The starting design was a 118-residue nanobody that sat against a largely helical face of TusB, a subunit of a bacterial sulfurtransferase complex. All structures and binding effects described here were inferred by computation, and none was observed experimentally.

Target sequence: MLHTINKSPFGSSSFETSARFLQPGDPILFIEDGVYAVQANNKFSVALTNILKNNQVYALVPDLNARGISEITDGVTSIEYEGFVELVEKHQVNSWL

Starting design: QVQLVESGGGLVQAGGSLRLSCAASGSTSDFYFMGWYRQAPGKQRDFLAVIKSDDSTSYADSVKGRFTISRDNAKNTAYLQMNSLKVEDTAVYYCAALGWSHQMRVYWGQGTQVTVSS

Here is the predicted structure of the unmutated complex.
Amino acid sequence: MLHTINKSPFGSSSFETSARFLQPGDPILFIEDGVYAVQANNKFSVALTNILKNNQVYALVPDLNARGISEITDGVTSIEYEGFVELVEKHQVNSWL
Amino acid sequence: QVQLVESGGGLVQAGGSLRLSCAASGSTSDFYFMGWYRQAPGKQRDFLAVIKSDDSTSYADSVKGRFTISRDNAKNTAYLQMNSLKVEDTAVYYCAALGWSHQMRVYWGQGTQVTVSS
């Protein structure tokens, strides 16, 4: 199951709620305002580090660049739109809209 | 069911222009984005451009300033205007769309050949 988060963790519970339903091996992808969750050294960094123990964590580069985010939490994989398409093709998707 | 059909490919001289179209049929109002990719023989598929439902766009660095993506919502059609074409732009060009819902899905067109001669 691929989990996609498009809302900021500072203004929505989507990240926190999705974390409760993550299974080991489920990838999580942050897009749009969701990418604020992966900015280095924010209040969500500890939760992401714990998730990274059992889950792949992705963030979309165009959305990071649009928001001026250059430093991301260690272990988070930044991907382009090709990587986004590949993830969606490989998994059933749960969108936390 | 959704189908994507590309058109507008062909042979063009270097420095020339082409406009590609991607017409979507079926239930297409739910696309998260529509975009263009290309694949040259022996190479990986390359991302080129995307237009999202809010009309925001993103481009690969290799085509910025030369290619422009746009859409016509009334026709469910995305366009790729390609200017200042180079021999290295020769490839099969694919339209893709990402379906918007709780269960996202990627749709691909069949591809249209673009050949740029020197």
């Amino acid at each position: 199951m691929l989990h996609t988060i498009n809302k900021s963790p500072f203004g929505s519970s989507s990240f926190e709620t999705s974390a409760r339903f993550l299974q080991p091996g489920d990838p999580i992808l942050f897009i749009e305002d969701g990418v604020y969750a992966v900015q280095a050294n924010n209040k969500f960094s500890v939760a992401l580090t714990n998730i990274l123990k059992n889950n792949q964590v992705y963030a979309l580069v165009p959305d990071l660049n649009a928001r001026g985010i250059s430093e991301i939490t260690d272990g988070v994989t930044s991907i382009e739109y090709e990587g986004f398409v590949e993830l969606v093709e490989k998994h059933q998707v749960n969108s936390w809209l | 069911q959704v189908q994507l059909v590309e058109s507008g490919g062909g042979l063009v001289q270097a420095g020339g222009s082409l406009r590609l179209s991607c017409a979507a049929s079926g239930s297409t109002s739910d696309f998260y984005f529509m975009g263009w990719y290309r694949q040259a023989p022996g190479k990986q598929r390359d991302f080129l451009a995307v237009i999202k439902s809010d009309d925001s766009t993103s481009y690969a660095d290799s085509v910025k300033g030369r290619f422009t993506i746009s859409r016509d919502n009334a026709k469910n059609t995305a366009y790729l205007q390609m200017n200042s074409l180079k021999v290295e732009d020769t490839a099969v060009y694919y339209c893709a769309a990402l379906g918007w819902s709780h269960q996202m899905r990627v749709y691909w067109g069949q591809g249209t050949q673009v050949t740029v001669s020197s």

Numbering is sequential along each chain and follows no antibody scheme. Binder F33, F47, V50 and S58 gathered around target Y81, while binder Y32, F33, L98, M104 and V106 covered the hydrophobic patch of target F84, V85 and V88. Binder W100 rested on target L97, binder K52 formed a salt bridge with target E32, and binder W108 hydrogen-bonded to target E89. Each step was made from, and compared with, the best design so far, called the reference.

For predicted binding to the target, V50L/L98G/S101D was detrimental. Binder V50 had touched target Y81, binder L98 had covered target F84 and V88, and binder S101 had grazed target S95. The variant could not be placed reliably. Glycine may have left the hydrophobic patch exposed, but the edits were not separated.

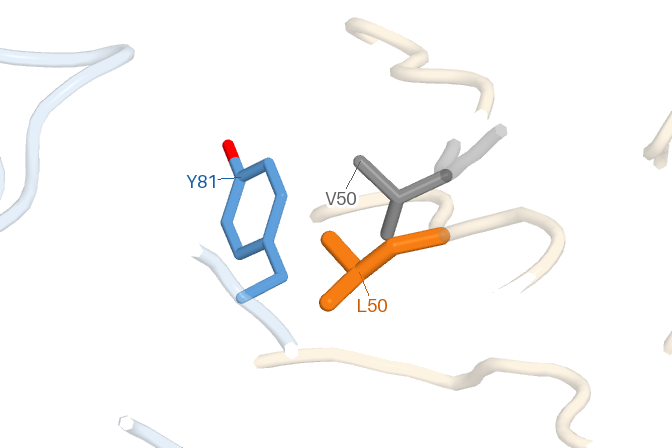
V50L beside target Y81, with the old side chain in gray, the new one in orange and the target in blue. Here and below, any dashes link polar atoms that lie close in one sampled model; some don't hold up in repeat predictions, and the text doesn't count them.

For K52R, computed binding was about steady. The salt bridge to target E32 gave way to one with target D63, and the arginine lay against and hydrogen-bonded to target Y81. It also approached the positive charge of target R67, which may have offset these gains. The starting design remained the reference.

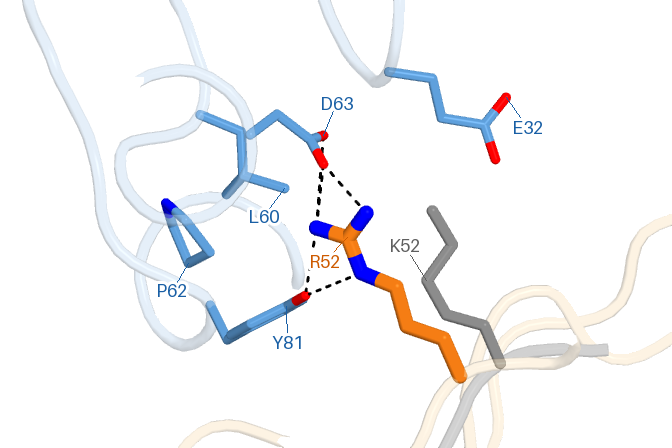
K52R among target E32, L60, P62, D63 and Y81.

Binding was evaluated for S56R/S58D/H102R, which was predicted to help. Where binder H102 had only brushed target V93, R102 formed a hydrogen bond between its backbone and that of target S95, a strand residue. Binder R45 also gained a salt bridge with target E89. These additions plausibly outweighed the approach of binder R56 to the like charge of target R67, while binder D58 kept the serine's contact with target Y81. No single edit could be credited, and all three were carried forward.

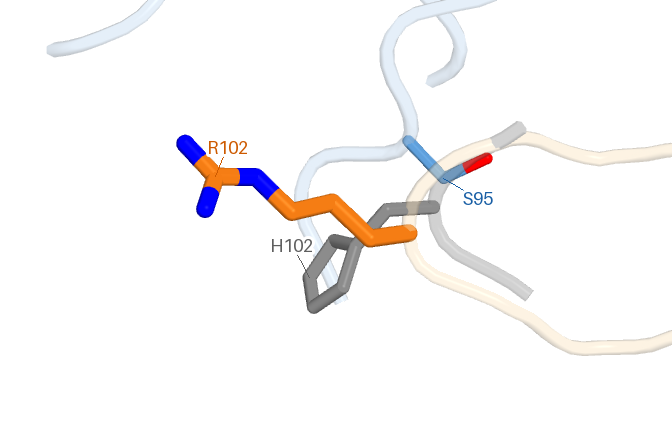
H102R beside target S95.

With F33L, the binder was expected to bind more tightly, and this variant became the reference. Leucine met target Y81 and F84 just as phenylalanine had, but its surroundings shifted. Binder F47 moved from target Y81 to E82, which binder Y37 released; binder K52 left target D63 for Y81; and binder W100 reached target I31. The smaller hydrophobic side chain may have let the surfaces settle together more comfortably.

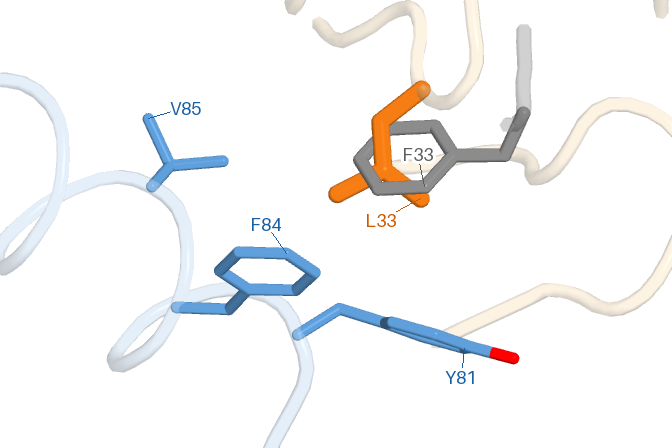
F33L against target Y81, F84 and V85.

For modelled binding, Y32L/W100R/V106A was detrimental. Binder L32 stayed on target F84 but lacked the tyrosine's hydrogen bond to target E32. At binder position 100, arginine traded contacts with target N6, I31 and L97 for a salt bridge to E32, and binder A106 scarcely reached target V85, V88 and E89, which valine had covered. The combined loss of nonpolar contact was a likely cost.

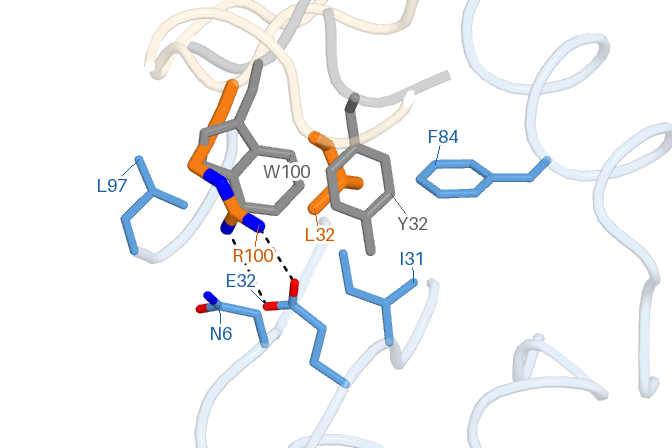
W100R and Y32L with target N6, I31, E32, F84 and L97.

For W100R alone, predicted binding was far lower. Arginine again paired with target E32 at the expense of the tryptophan's contacts with target N6, I31 and L97. Binder Y32 meanwhile lost its hydrogen bond to target E32 and leaned on I31. The larger penalty than in the preceding step suggested that tyrosine and arginine competed for the same glutamate.

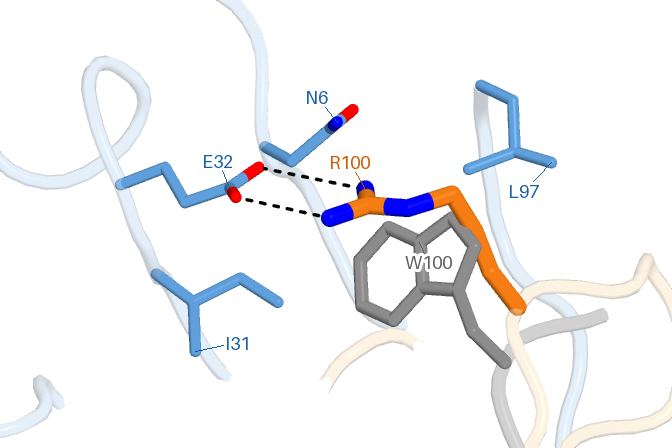
W100R among target N6, I31, E32 and L97.

Binding was evaluated again for K52R, which on the current reference was predicted to hurt. The side chain left target Y81 for a salt bridge with D63, and the hydrogen bond from binder Y32 to target E32 disappeared. The new charge pair apparently did not repay the contacts it disturbed.

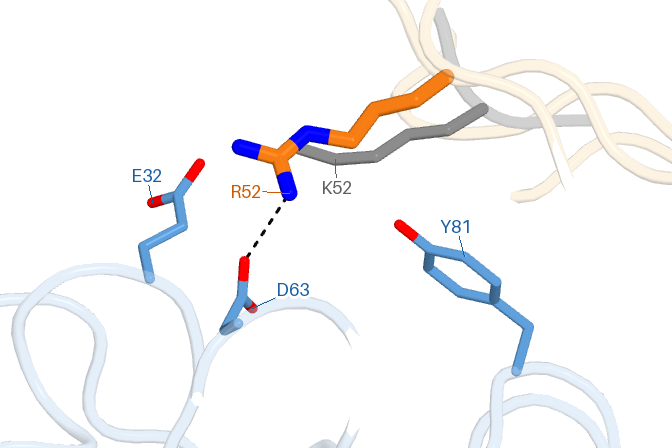
K52R near target E32, D63 and Y81.

With L33F/K52E/R102S, the binder was expected to bind much less tightly. The edits undid the favorable leucine on target Y81 and F84, reversed a charge near the acidic target E32 and D63, and replaced the residue whose backbone bonded to target S95. Repulsion of the new glutamate was plausible, but no dependable model of the complex emerged to show it.

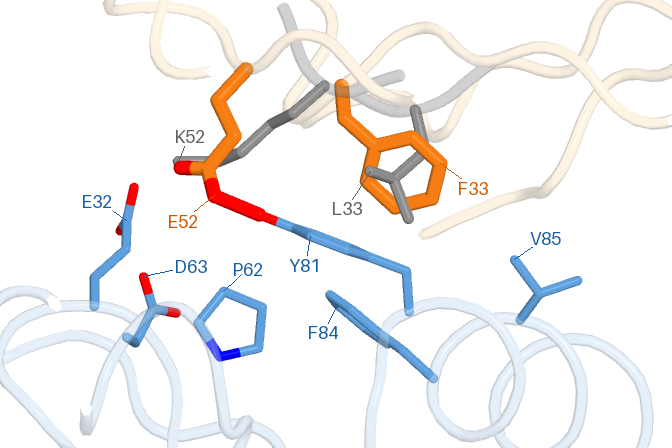
L33F and K52E with target E32, D63, Y81 and F84 among the surrounding residues.

For computed binding, V106A alone was detrimental. Valine had spanned target V85, V88 and E89, whereas alanine no longer reached V85, and binder R45 lost its salt bridge to target E89. A new hydrogen bond from binder D58 to target Y81 did not compensate, suggesting that the branched valine usefully filled space against the helix.

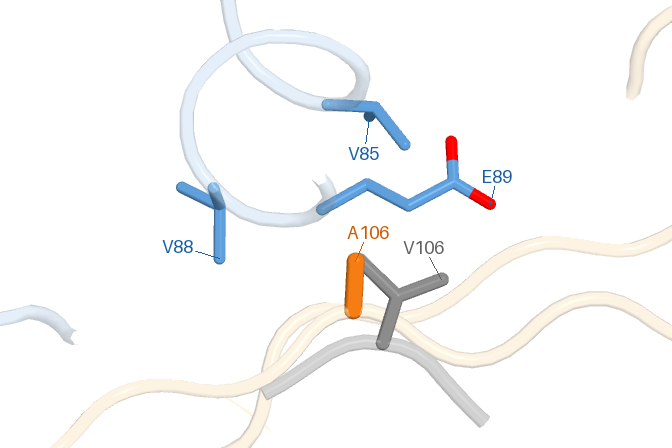
V106A against target V85, V88 and E89.

For K52R/S101T/V106L, predicted binding was lower. Binder R52 bridged both target E32 and D63, but binder T101 lost the serine's backbone hydrogen bond to target S95, and binder L106 missed target V88. Binder W100 also withdrew from target N6 and I31. Added salt bridges again seemed a poor exchange for close fit, although the blame could not be assigned to one edit.

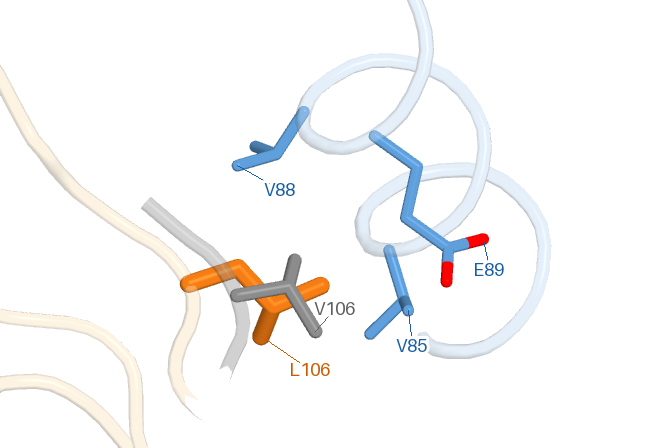
V106L against target V85, V88 and E89.

Binding was evaluated for L33Y, which hurt it in the prediction. Tyrosine retained target F84 but lost Y81, while binder K52 also left target Y81 and binder L98 left target V88. Together with the earlier phenylalanine result, this implied that an aromatic ring fitted the site less well than leucine.

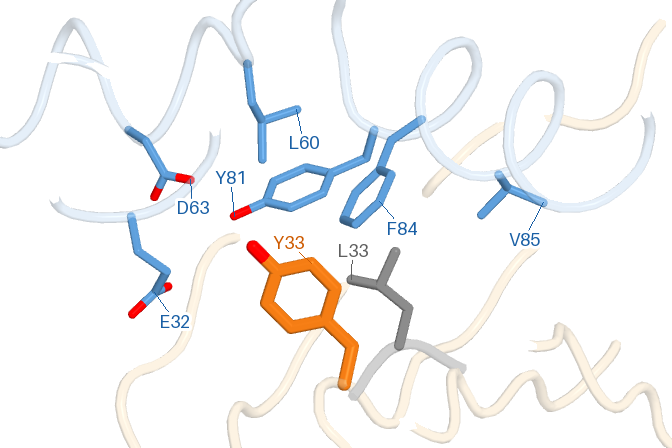
L33Y with target E32, L60, D63, Y81, F84 and V85.

With Q103N, the binder was expected to bind about as tightly, and the reference was unchanged. Glutamine had only skimmed target Q92 and V93, and asparagine skimmed V93 alone. Shortening such a peripheral amide presumably put little at stake.

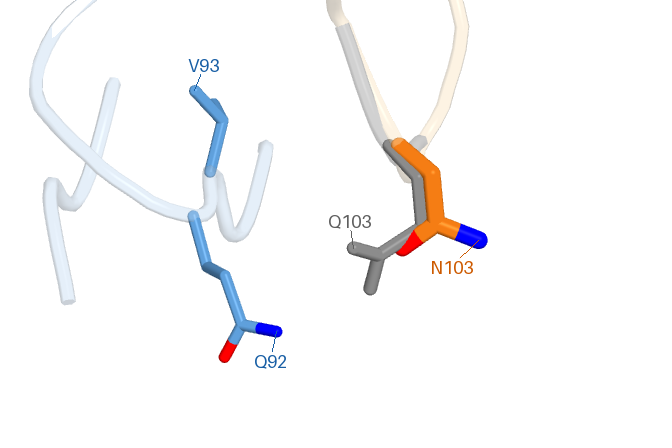
Q103N beside target Q92 and V93.

For modelled binding, Y32W/S101G/R105G was strongly detrimental. Binder Y32 had engaged target E32 and F84, binder S101 had bonded to target S95, and binder R105 had lightly touched target V88. The variant's position was too uncertain to read new contacts. The bulky indole may have crowded the interface, or the glycines may have loosened the binder's CDR3 loop.

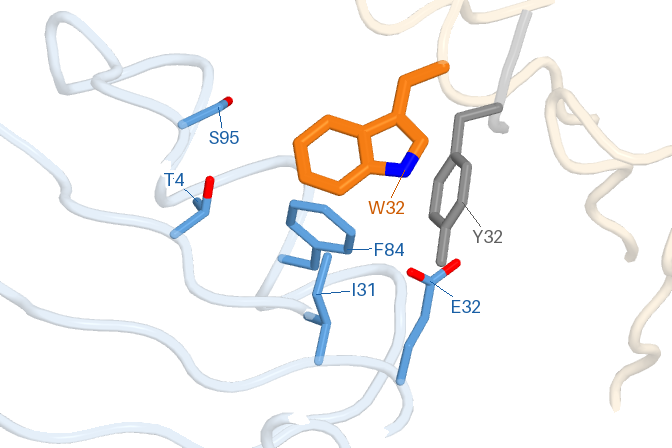
Y32W among target T4, I31, E32, F84 and S95.

For L33K/Q103M/M104H, computed binding was far lower, and no trustworthy pose was obtained. Binder Q103 had been marginal, but binder L33 had lain on target Y81 and F84, and binder M104 on target T4, F84, V88 and V93. Placing a charge and a polar ring against this mostly nonpolar surface probably carried a heavy cost in shed water.

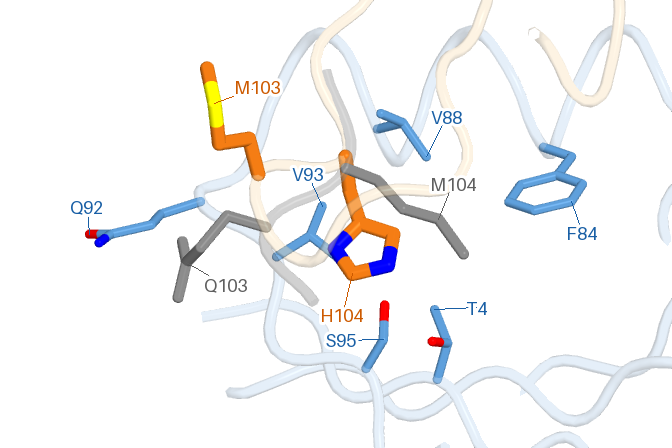
M104H and Q103M, laid onto the earlier design's pose, with target T4, F84, V88, Q92, V93 and S95.

Binding was evaluated for K52Q/R102L/Q103V, which was predicted to hurt. Binder Q52 kept its contact with target Y81 and added a hydrogen bond. However, binder positions 101 and 102 both lost their backbone hydrogen bonds to target S95, and binder V103 lost the glutamine's faint contacts. A weaker hold of CDR3 on the target strand was one possible explanation.

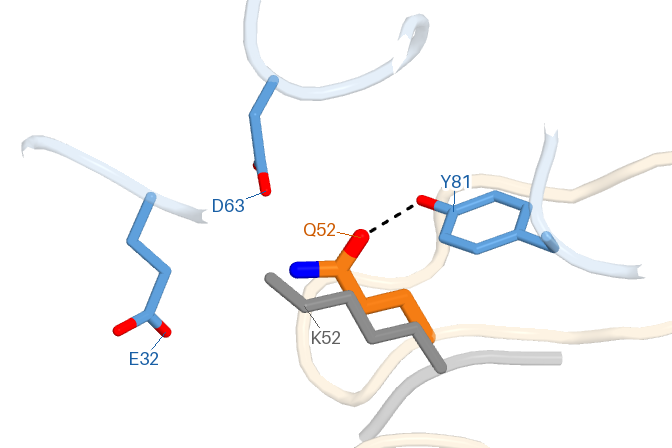
K52Q near target E32, D63 and Y81.

With K52L, the binder was expected to bind roughly as tightly, and the edit was not retained. Leucine took over the lysine's contact with target Y81, suggesting that a charge was dispensable here. Yet the hydrogen bonds from binder Y32 to target E32 and from binder S101 and R102 to target S95 vanished, so the contacts did not fully explain the neutral result.

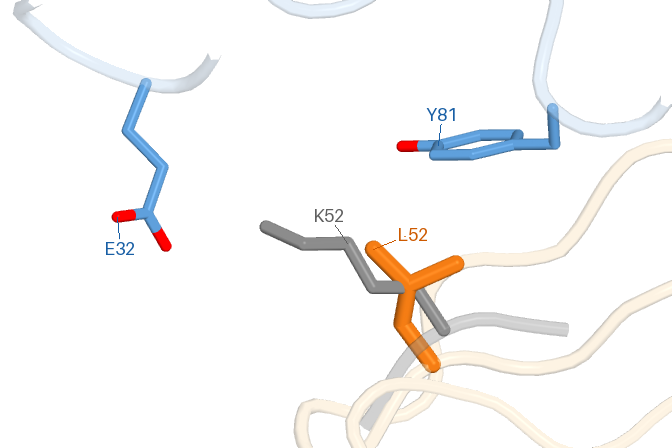
K52L near target E32 and Y81.

For predicted binding, Y32A/L33I/R102D was strongly detrimental. The edits removed a ring from target E32 and F84, altered the branching of the side chain on target Y81 and F84, and reversed the charge beside target S95. Poorer coverage of target F84 may have contributed, but the complex could not be modelled with confidence.

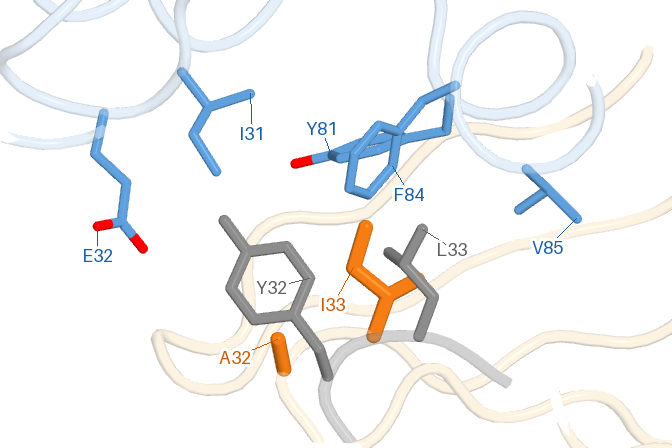
L33I and Y32A with target I31, E32, Y81, F84 and V85.

For Y32L/S53D/L98I, computed binding was higher, and the variant became the reference. Binder L32 kept target F84 while giving up the hydrogen bond to target E32, which now paired with binder K52. Binder I98 covered target V85 and V88 where leucine had covered F84 and V88, and binder R56 bonded to the backbone of target P62. Binder position 53, previously without a steady contact, brought a negative charge near target E32. Any resulting repulsion was apparently outweighed, though the gain could be credited only to the set.

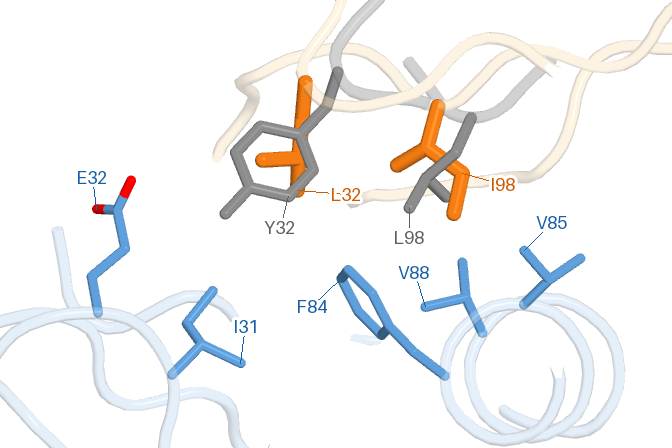
L98I and Y32L with target I31, E32, F84, V85 and V88.

Binding was evaluated on this new reference for W100R, which was predicted to help, and the edit was kept. Arginine replaced the tryptophan's contacts with target I31, E32 and L97 by a salt bridge to E32, while binder M104 regained target V88. The same bridge had earlier accompanied losses. Removal of binder Y32 could not alone explain the reversal, because Y32L/W100R/V106A had also fared worse. Retaining binder V106, or having binder D53 and I98 present, may have made the difference.

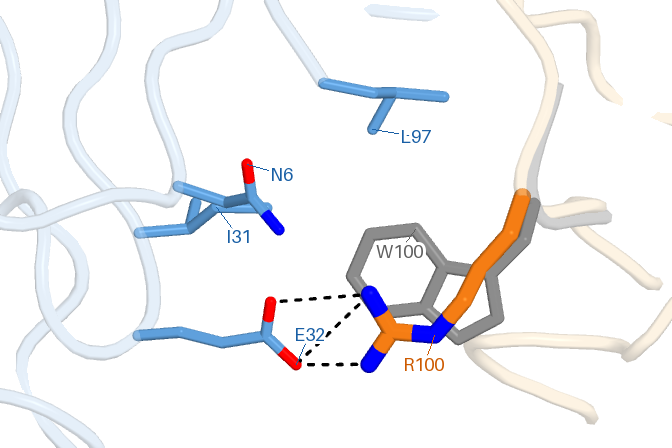
W100R with target N6, I31, E32 and L97.

That step produced the best design overall, Y32L/F33L/S53D/S56R/S58D/L98I/W100R/H102R relative to the start. It had a confidently modelled interface and was predicted to bind far better than the starting nanobody.

Final design: QVQLVESGGGLVQAGGSLRLSCAASGSTSDFLLMGWYRQAPGKQRDFLAVIKDDDRTDYADSVKGRFTISRDNAKNTAYLQMNSLKVEDTAVYYCAAIGRSRQMRVYWGQGTQVTVSS

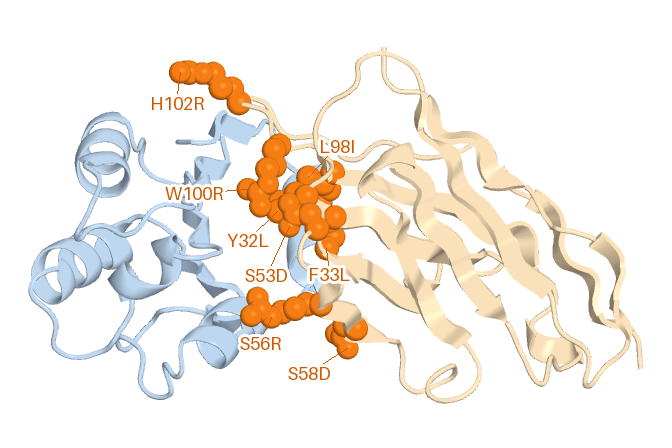
The whole final complex, with the target in pale blue, the binder in pale orange and side chains that differ from the start as orange spheres.

Taken together, the predictions favored medium-sized nonpolar side chains over target Y81, F84, V85 and V88, supplied by binder L32, L33, V50, I98, M104 and V106. Single edits supported leucine over aromatic residues at binder position 33 and valine over alanine at 106, whereas evidence at the other positions came from combinations. Around this core, the favored design met target E32 with binder K52 and R100, target E89 with binder R45 and W108, and target S95 through backbone hydrogen bonds at binder S101 and R102. Arginine at binder position 100 was favored only in the background carrying L32, D53, I98 and V106, and binder position 52 tolerated leucine but never benefited from arginine. The predictions disfavored combinations that put glycine, alanine or charged residues over the hydrophobic patch, as well as those with an acid at binder position 52, 101 or 102. An added salt bridge was no assurance of better predicted binding, and appeared to pay only when the surrounding fit accommodated it.